# Shaping an antibody against a Streptomyces restriction endonuclease

Picture an arginine on a helix: a long, flexible side chain that ends in a positive charge, with leucines and aspartates nearby. It belongs to our target, a restriction endonuclease from Streptomyces, or possibly one domain of it. Our binder is an antibody Fv. Every structure here, and every gain, loss or lack of change, is estimated by computation rather than measured.

Target: MVRGHPRTPQPAVAAAAAAAADDRIDLVSLSPEDLNDLVHRLCMKLHGTAEGPRELIGPGQAATVFRDRSRTGERWVLQCRRNRHVVPAETVHALAGQMLDVQASRGILVTTSWFEARSHAFAQRSGRIDLVDGRALKALLREHLGV

Starting design: VH: EVQLVQSGAEVKKPGASVKVSCKASGYTFTYYDFYWVRQAPGQGLEWIGEIITRFGGTNFNEKFKSRATLTVDTSTSTAYLELSSLRSEDTAVYYCARVSANSYWGQGTLVTVSS VL: DIQMTQSPSSLSASVGDRVTITCKASQNALLLLAWFQQKPGKAPKGLIRSINILQSGVPSRFSGSGSGTDFTLTISSLQPEDFATYYCQQHYTDHWTFGQGTKVEIK

Computed backbone of the complex, before any changes:
Amino acid sequence: MVRGHPRTPQPAVAAAAAAAADDRIDLVSLSPEDLNDLVHRLCMKLHGTAEGPRELIGPGQAATVFRDRSRTGERWVLQCRRNRHVVPAETVHALAGQMLDVQASRGILVTTSWFEARSHAFAQRSGRIDLVDGRALKALLREHLGV
Amino acid sequence: EVQLVQSGAEVKKPGASVKVSCKASGYTFTYYDFYWVRQAPGQGLEWIGEIITRFGGTNFNEKFKSRATLTVDTSTSTAYLELSSLRSEDTAVYYCARVSANSYWGQGTLVTVSS
Amino acid sequence: DIQMTQSPSSLSASVGDRVTITCKASQNALLLLAWFQQKPGKAPKGLIRSINILQSGVPSRFSGSGSGTDFTLTISSLQPEDFATYYCQQHYTDHWTFGQGTKVEIK
């Protein structure tokens, strides 16, 4: 579960709080378009207004720039990646690069799978990147969209 | 036990405003968003809007956008709907709701607008 | 925005009957389709979420199905306590849209 204090990076949800969440939805069975639509809707609800079109960055993968609704209008880069296997650490580095390219102060990487320990370490050192794995994503979808 | 308890019935004249409260208990208030729905006598359910409790962002049915204000007070775990420039057709039961994996509704607040 | 059209607007049925209520969305509602039950003088009660997932405490005689734009609520064996009005609801967009409701009366 991702809990956001706007100015303080939070560790990716220690999935323990959401661990009892039911796993009934199979996120990887959704089409790439449907998954990206759901994640985009979740982020619109939680974080703010999209500042441009959703950009495809690979099969089942999209990126969007958001403006934070409730804060100083900080810009976020959202990347959504449908994976069946662990997300490569390079993916997290690519998000950091995109944040620089679009002048975003924060980044969120959402996946249907999971992250390596070194990816969590990188995000933690950055202080500006939130990682949302498949378990956390299911909990957020359930809690905020009723899915 | 999750509970949503709403303020009592109101009688208002056209042109006035009403503010309905919805006090939440039994869960962490900022983890869930609030929804407001009304039902005119003999009619169906009509969505008014939502407020995202963590940071106060709102989305409204266009019908109400110019007259409705949604707020939250996280220190008291209370959500508010204020509807201004009331008309007789605003006579309805107003509900707050927390709908996610589970669905919780307040008991409803009857607002009657008559001269 | 997505419009929701329920049919029928009302129906009469006997205890034990199989009852089917349909809901059509003007565009794809994805997984964000719910059903609510409302008895007179009471707040709505969540019945089904995500098209076919029963809410806690809802009897197994209730089921939901459908995809895309066409959705169905089924009561396999109507009971006296099922006399109520039923609403479908989408929340795929950034606001809710309800169907107009289906009143189920016992014959």

Binder residues carry the label VH or VL, and numbering runs sequentially along each chain. Each variant is built on, and compared with, the best design so far, which we call the reference. We begin with a design that has no reliably modelled position on the target.

## 1. VL R49I + T93Y

Our first variant, VL R49I + T93Y, is predicted to bind worse. It removes a framework charge and adds an aromatic ring to CDR-L3. Neither it nor the reference docks reliably, so we have no contacts to explain the difference.

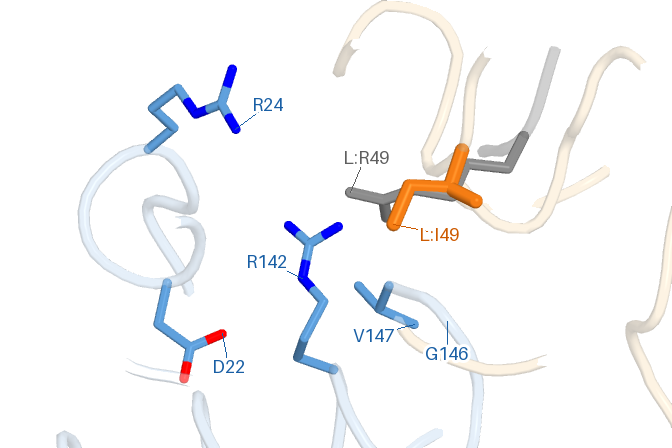
VL R49I near target R24, R142 and V147, with the old side chain gray, the new one orange and target residues blue. In every panel, a dashed line is a polar contact in that particular model; the text counts only contacts that most of the models share.

## 2. VH G57I + S100Q + VL L30N

With VH G57I + S100Q + VL L30N, the modelled interface deteriorates. Two small heavy-chain residues grow and a CDR-L1 leucine turns polar, but no dependable binding mode emerges.

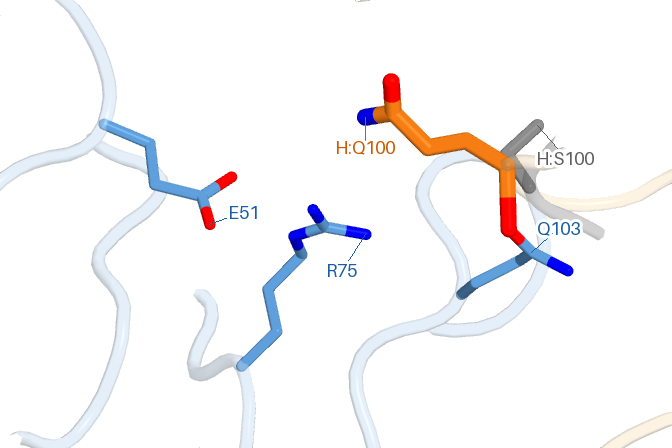
VH S100Q with target E51, R75 and Q103, the old binder superimposed on the new pose.

## 3. VH R54K + VL I53T + H91S

For VH R54K + VL I53T + H91S, predicted binding is weaker. The lysine preserves a positive charge in CDR-H2, while both light-chain positions receive small hydroxyl side chains. Placement remains uncertain.

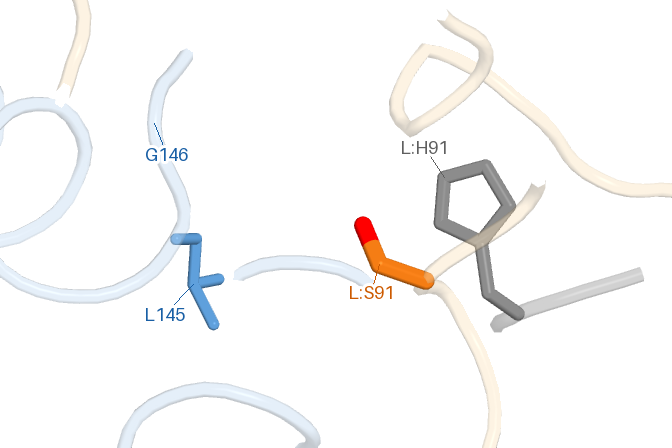
VL H91S beside target L145 and G146.

## 4. VH Y32H + D33Q + G57N

The combination VH Y32H + D33Q + G57N is predicted to be damaging. CDR-H1 loses a negative charge and CDR-H2 a flexible glycine. Without a trustworthy complex, we cannot say which matters.

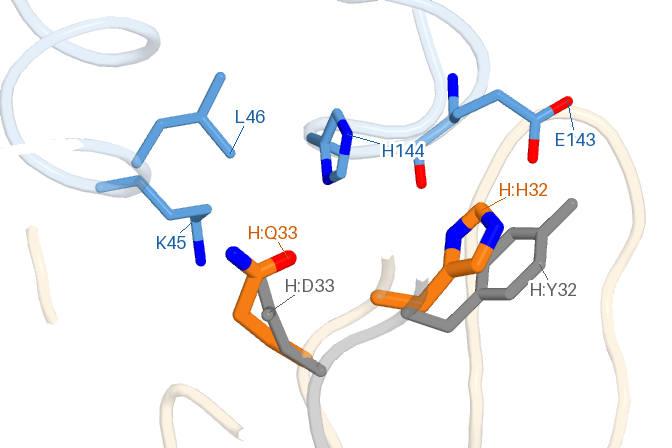
VH D33Q and Y32H with target K45, L46, E143 and H144.

## 5. VH E50R + R54K + VL S50P

Under VH E50R + R54K + VL S50P, the modelled interaction gets weaker. A charge is reversed in CDR-H2, and proline constrains the CDR-L2 backbone. Both are substantial chemical changes, but the docking is too doubtful to implicate either.

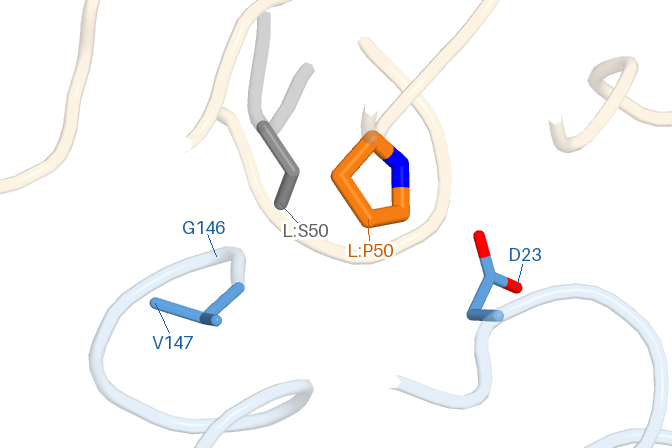
VL S50P near target D23, G146 and V147.

## 6. VH D33I + VL H91S

Next comes VH D33I + VL H91S, which is predicted to bind worse. An acid becomes hydrophobic and a histidine ring gives way to a hydroxyl. The Fv still finds no clear seat on the target.

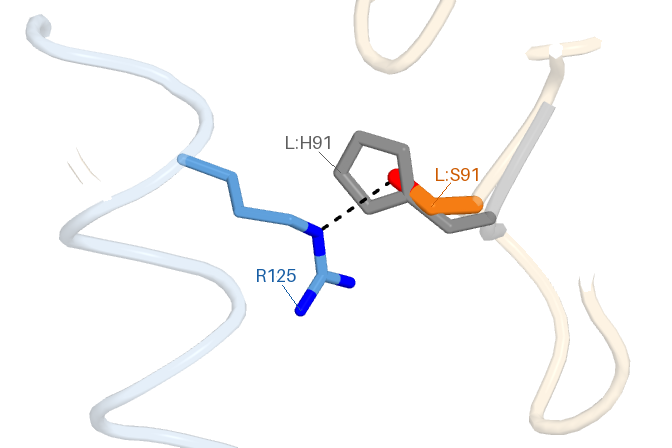
VL H91S and target R125, with the old binder overlaid on the new pose.

## 7. VH Y31L + D33W + VL L32I

With VH Y31L + D33W + VL L32I, predicted binding is weaker. The CDR-H1 aspartate becomes a bulky tryptophan, and a CDR-L1 leucine changes only its branching. No reliable contacts account for the result.

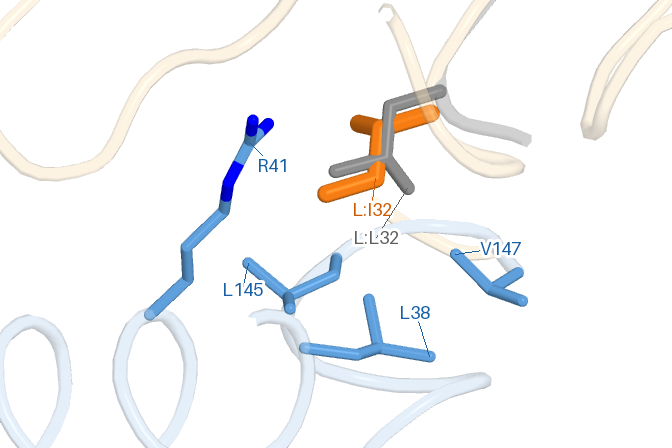
VL L32I among target L38, R41, L145 and V147.

## 8. VH Y31F + R54D + VL R49N

The modelled interface for VH Y31F + R54D + VL R49N deteriorates. Removing two arginines and adding an aspartate makes the Fv more negative, yet its orientation stays unresolved.

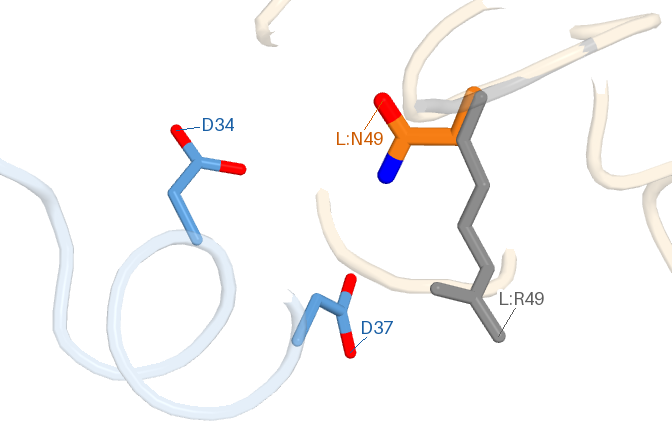
VL R49N with target D34 and D37, the old binder placed on the new pose.

## 9. VH R54I + VL L30F

The pair VH R54I + VL L30F is predicted to be damaging. Both mutations add hydrophobic surface, which generally helps only where it meets a matching patch. We see no convincing fit.

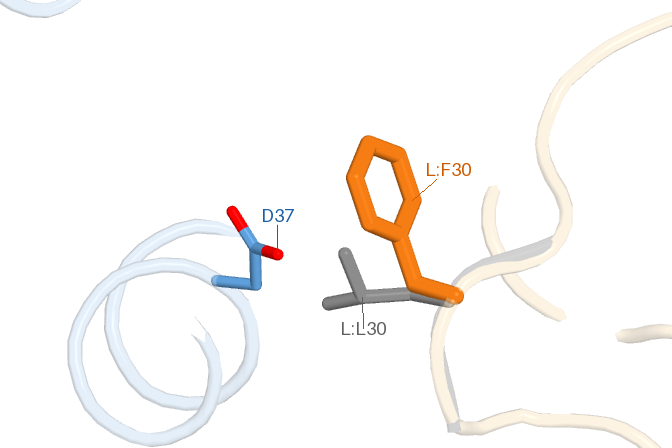
VL L30F beside target D37, with the old binder superimposed on the new pose.

## 10. VL L30I + L31Y + R49L

When we take VL L30I + L31Y + R49L, the modelled interaction gets weaker. CDR-L1 is reshaped and the framework arginine becomes nonpolar, again without a credible complex to interpret.

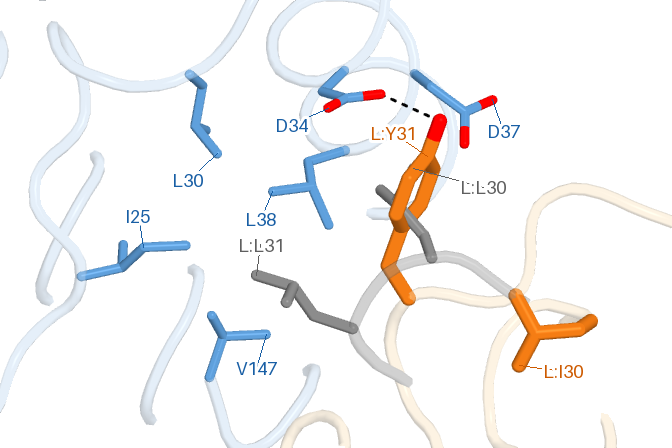
VL L31Y and L30I with target I25, L30, D34, D37, L38 and V147.

## 11. VH R54N + F55M + VL L32Y

The variant VH R54N + F55M + VL L32Y is predicted to bind worse. CDR-H2 gives up a charge and a ring, while CDR-L1 gains a ring. The binding mode remains unsettled, and the starting design is still our reference.

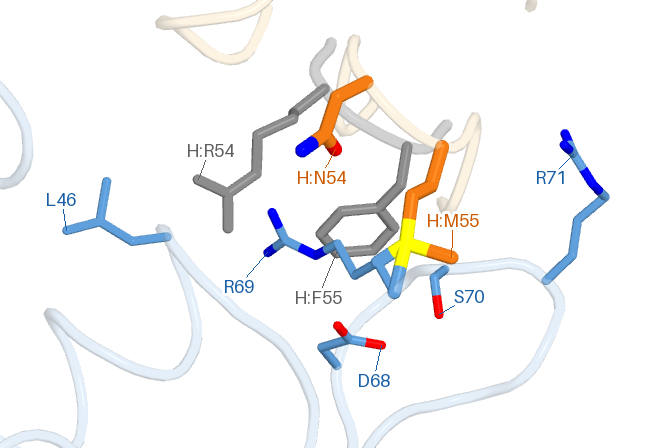
VH F55M and R54N near target L46, D68, R69 and R71, the old binder overlaid on the new pose.

## 12. VH S100G + VL Y92M

With VH S100G + VL Y92M, predicted binding is far stronger. Where we had no dependable contacts, we now have a defined interface. In CDR-H3, VH G100 just grazes target R142, E143 and G146. In CDR-L3, VL M92 rests against target D37, and its backbone hydrogen-bonds to target R41.

Glycine may let its loop approach more closely, and flexible methionine may fit the helical surface more easily than a rigid tyrosine ring. They arrive together, so neither gets sole credit. Both are carried forward in the new reference.

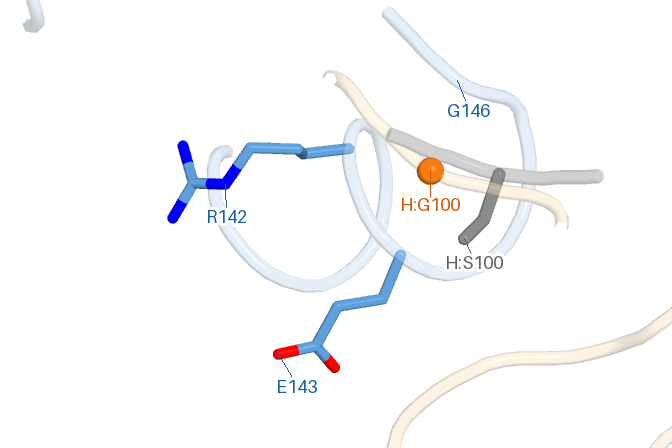
VH S100G beside target R142, E143 and G146.

## 13. VH N59D + G100S + A101V

For VH N59D + G100S + A101V, the modelled interface deteriorates. VH position 59 loses its faint touch on target R69. The restored VH S100 presses against target E143, and VH V101 lies against target R142, as the alanine did.

The whole Fv shifts. It gains a hydrogen bond from VH Y35 to target K45, packing of VL L31 on target I25, and a salt bridge from VL R49 to target D23. But VH E50 loses its salt bridge to target K45, VH Y32 leaves target E143, and VH V99 leaves target H144. Perhaps the extra bulk in CDR-H3 levers the heavy chain out of place. We keep the reference.

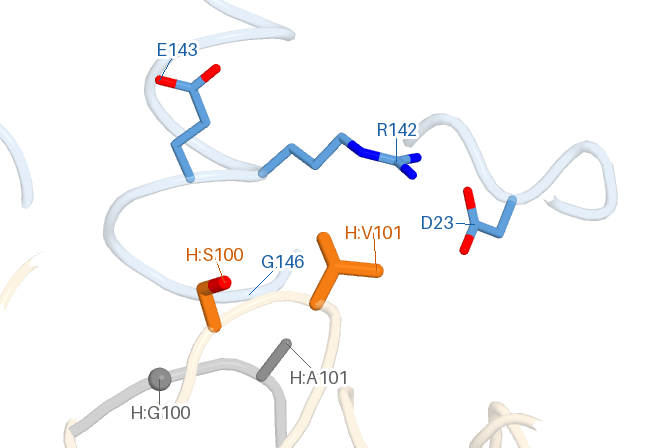
VH A101V and G100S with target D23, R142, E143 and G146.

## 14. VH D33I + VL H91S

On this reference, VH D33I + VL H91S is predicted to bind far worse. Beforehand, VH D33 forms a salt bridge with target K45 and a hydrogen bond to target H144. VL H91 packs against target L145 and hydrogen-bonds to its backbone, while its own backbone bonds to target R41.

Afterwards, the Fv can no longer be placed reliably. Isoleucine cannot replace either polar interaction of the aspartate, which makes it a plausible culprit, though the histidine changes too.

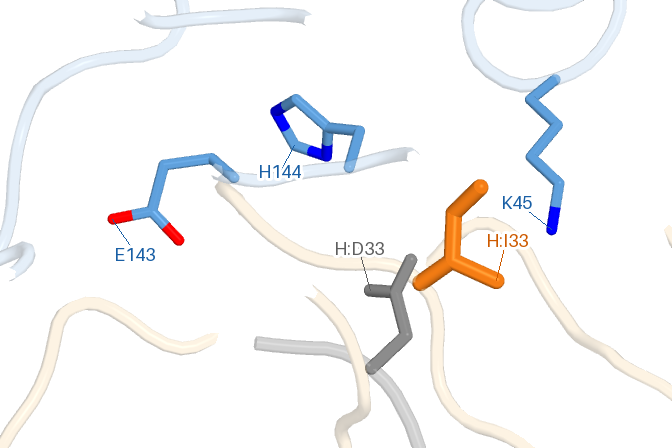
VH D33I with target K45, E143 and H144.

## 15. VH D33T + VL L32R

With VH D33T + VL L32R, the modelled interaction gets much weaker. The defined binding mode disappears again. Threonine can hydrogen-bond, but lacks the charge that pairs VH D33 with target K45. Meanwhile, VL L32, which nestles against target L38 and L145, becomes a long, charged residue. Either mismatch could be responsible.

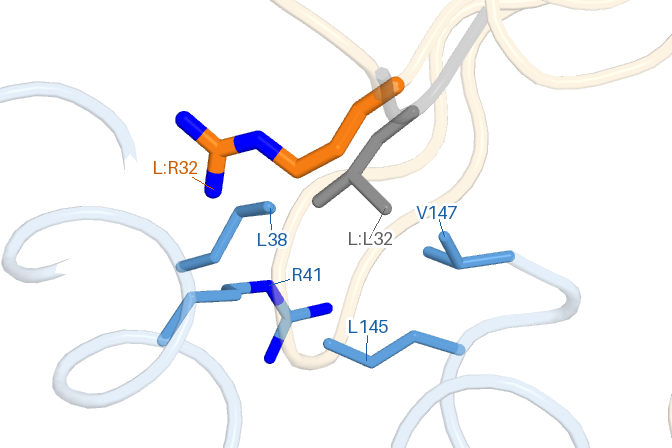
VL L32R among target L38, R41, L145 and V147, with the variant superimposed on the earlier design's pose.

## 16. VH E50D + V99T

The pair VH E50D + V99T is predicted to be damaging. VH E50 forms a salt bridge with target K45, whereas aspartate, one carbon shorter, hardly reaches it. VH V99 packs against target H144 and L145, whereas the similarly shaped threonine hydrogen-bonds to the backbone of target E143. The VH G100 backbone also gains a bond to that backbone.

The new hydrogen bonds apparently do not repay the lost salt bridge and nonpolar packing. The reference stands.

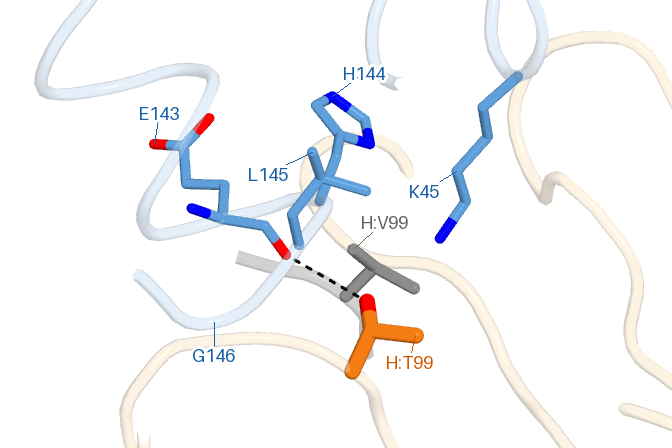
VH V99T near target K45, E143, H144, L145 and G146.

## 17. VL L32T + H91S + T93S

With VL L32T + H91S + T93S, the modelled interface improves greatly. VL position 32 trades its contacts with target L38 and L145 for one with target V147. VL S91 gives up the histidine's packing on target L145, but keeps the hydrogen bonds to that residue's backbone and to target R41. VL S93 preserves the backbone bond to target R41.

Elsewhere, VL M92 gains packing on target L38 and R41, while VH I52 loses touch with target L46. The smaller side chains may let the light chain settle closer, though we cannot separate their effects. Since VL H91S is compatible with this gain, suspicion in variant 14 falls more heavily on VH D33I. All three mutations are kept.

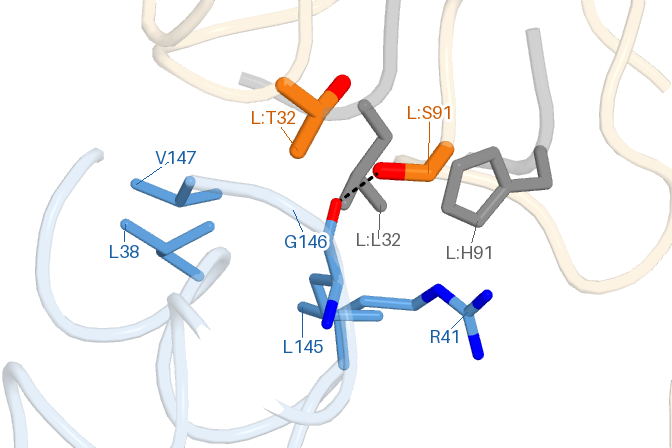
VL L32T and H91S with target L38, R41, L145, G146 and V147.

## What this target asks of a binder

Variant 17 is our best design overall. It carries VH S100G + VL L32T + H91S + Y92M + T93S, has a confidently modelled interface, and is predicted to bind far better than the start.

Final design: VH: EVQLVQSGAEVKKPGASVKVSCKASGYTFTYYDFYWVRQAPGQGLEWIGEIITRFGGTNFNEKFKSRATLTVDTSTSTAYLELSSLRSEDTAVYYCARVGANSYWGQGTLVTVSS VL: DIQMTQSPSSLSASVGDRVTITCKASQNALLTLAWFQQKPGKAPKGLIRSINILQSGVPSRFSGSGSGTDFTLTISSLQPEDFATYYCQQSMSDHWTFGQGTKVEIK

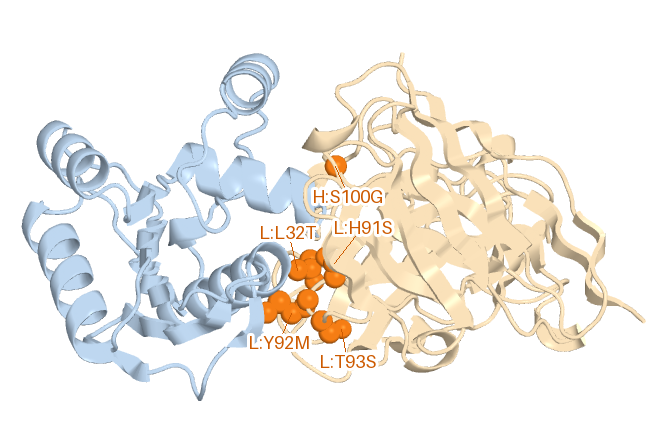
The whole final complex, with the target pale blue, the binder pale orange and side chains that differ from the start as orange spheres.

The predictions favor acidic partners for two basic residues on a target helix. Target K45 pairs with VH D33, which also hydrogen-bonds to target H144, and with VH E50, whose length appears to matter. Target R41 forms a salt bridge with VL D94 and hydrogen bonds with the backbone of VL S91, M92 and S93.

Around these, the models favor nonpolar packing: VL L30, L31 and M92 on target L38, VH V99 and VL W96 on target L145, and VH Y32 on target E143. VL L31, T32, R49 and S50 gather around target V147. VL R49 also lies near the like-charged target R24, but no variant shows a benefit from replacing it.

Finally, the predictions favor compact side chains at VH 100 and 101 and at VL 32, 91 and 93, with flexible methionine at VL 92. They argue against neutralizing VH D33, shortening VH E50, making VH V99 polar, enlarging the CDR-H3 side chains or putting arginine at VL 32. Every variant changes several residues at once, so each of these lessons remains an inference.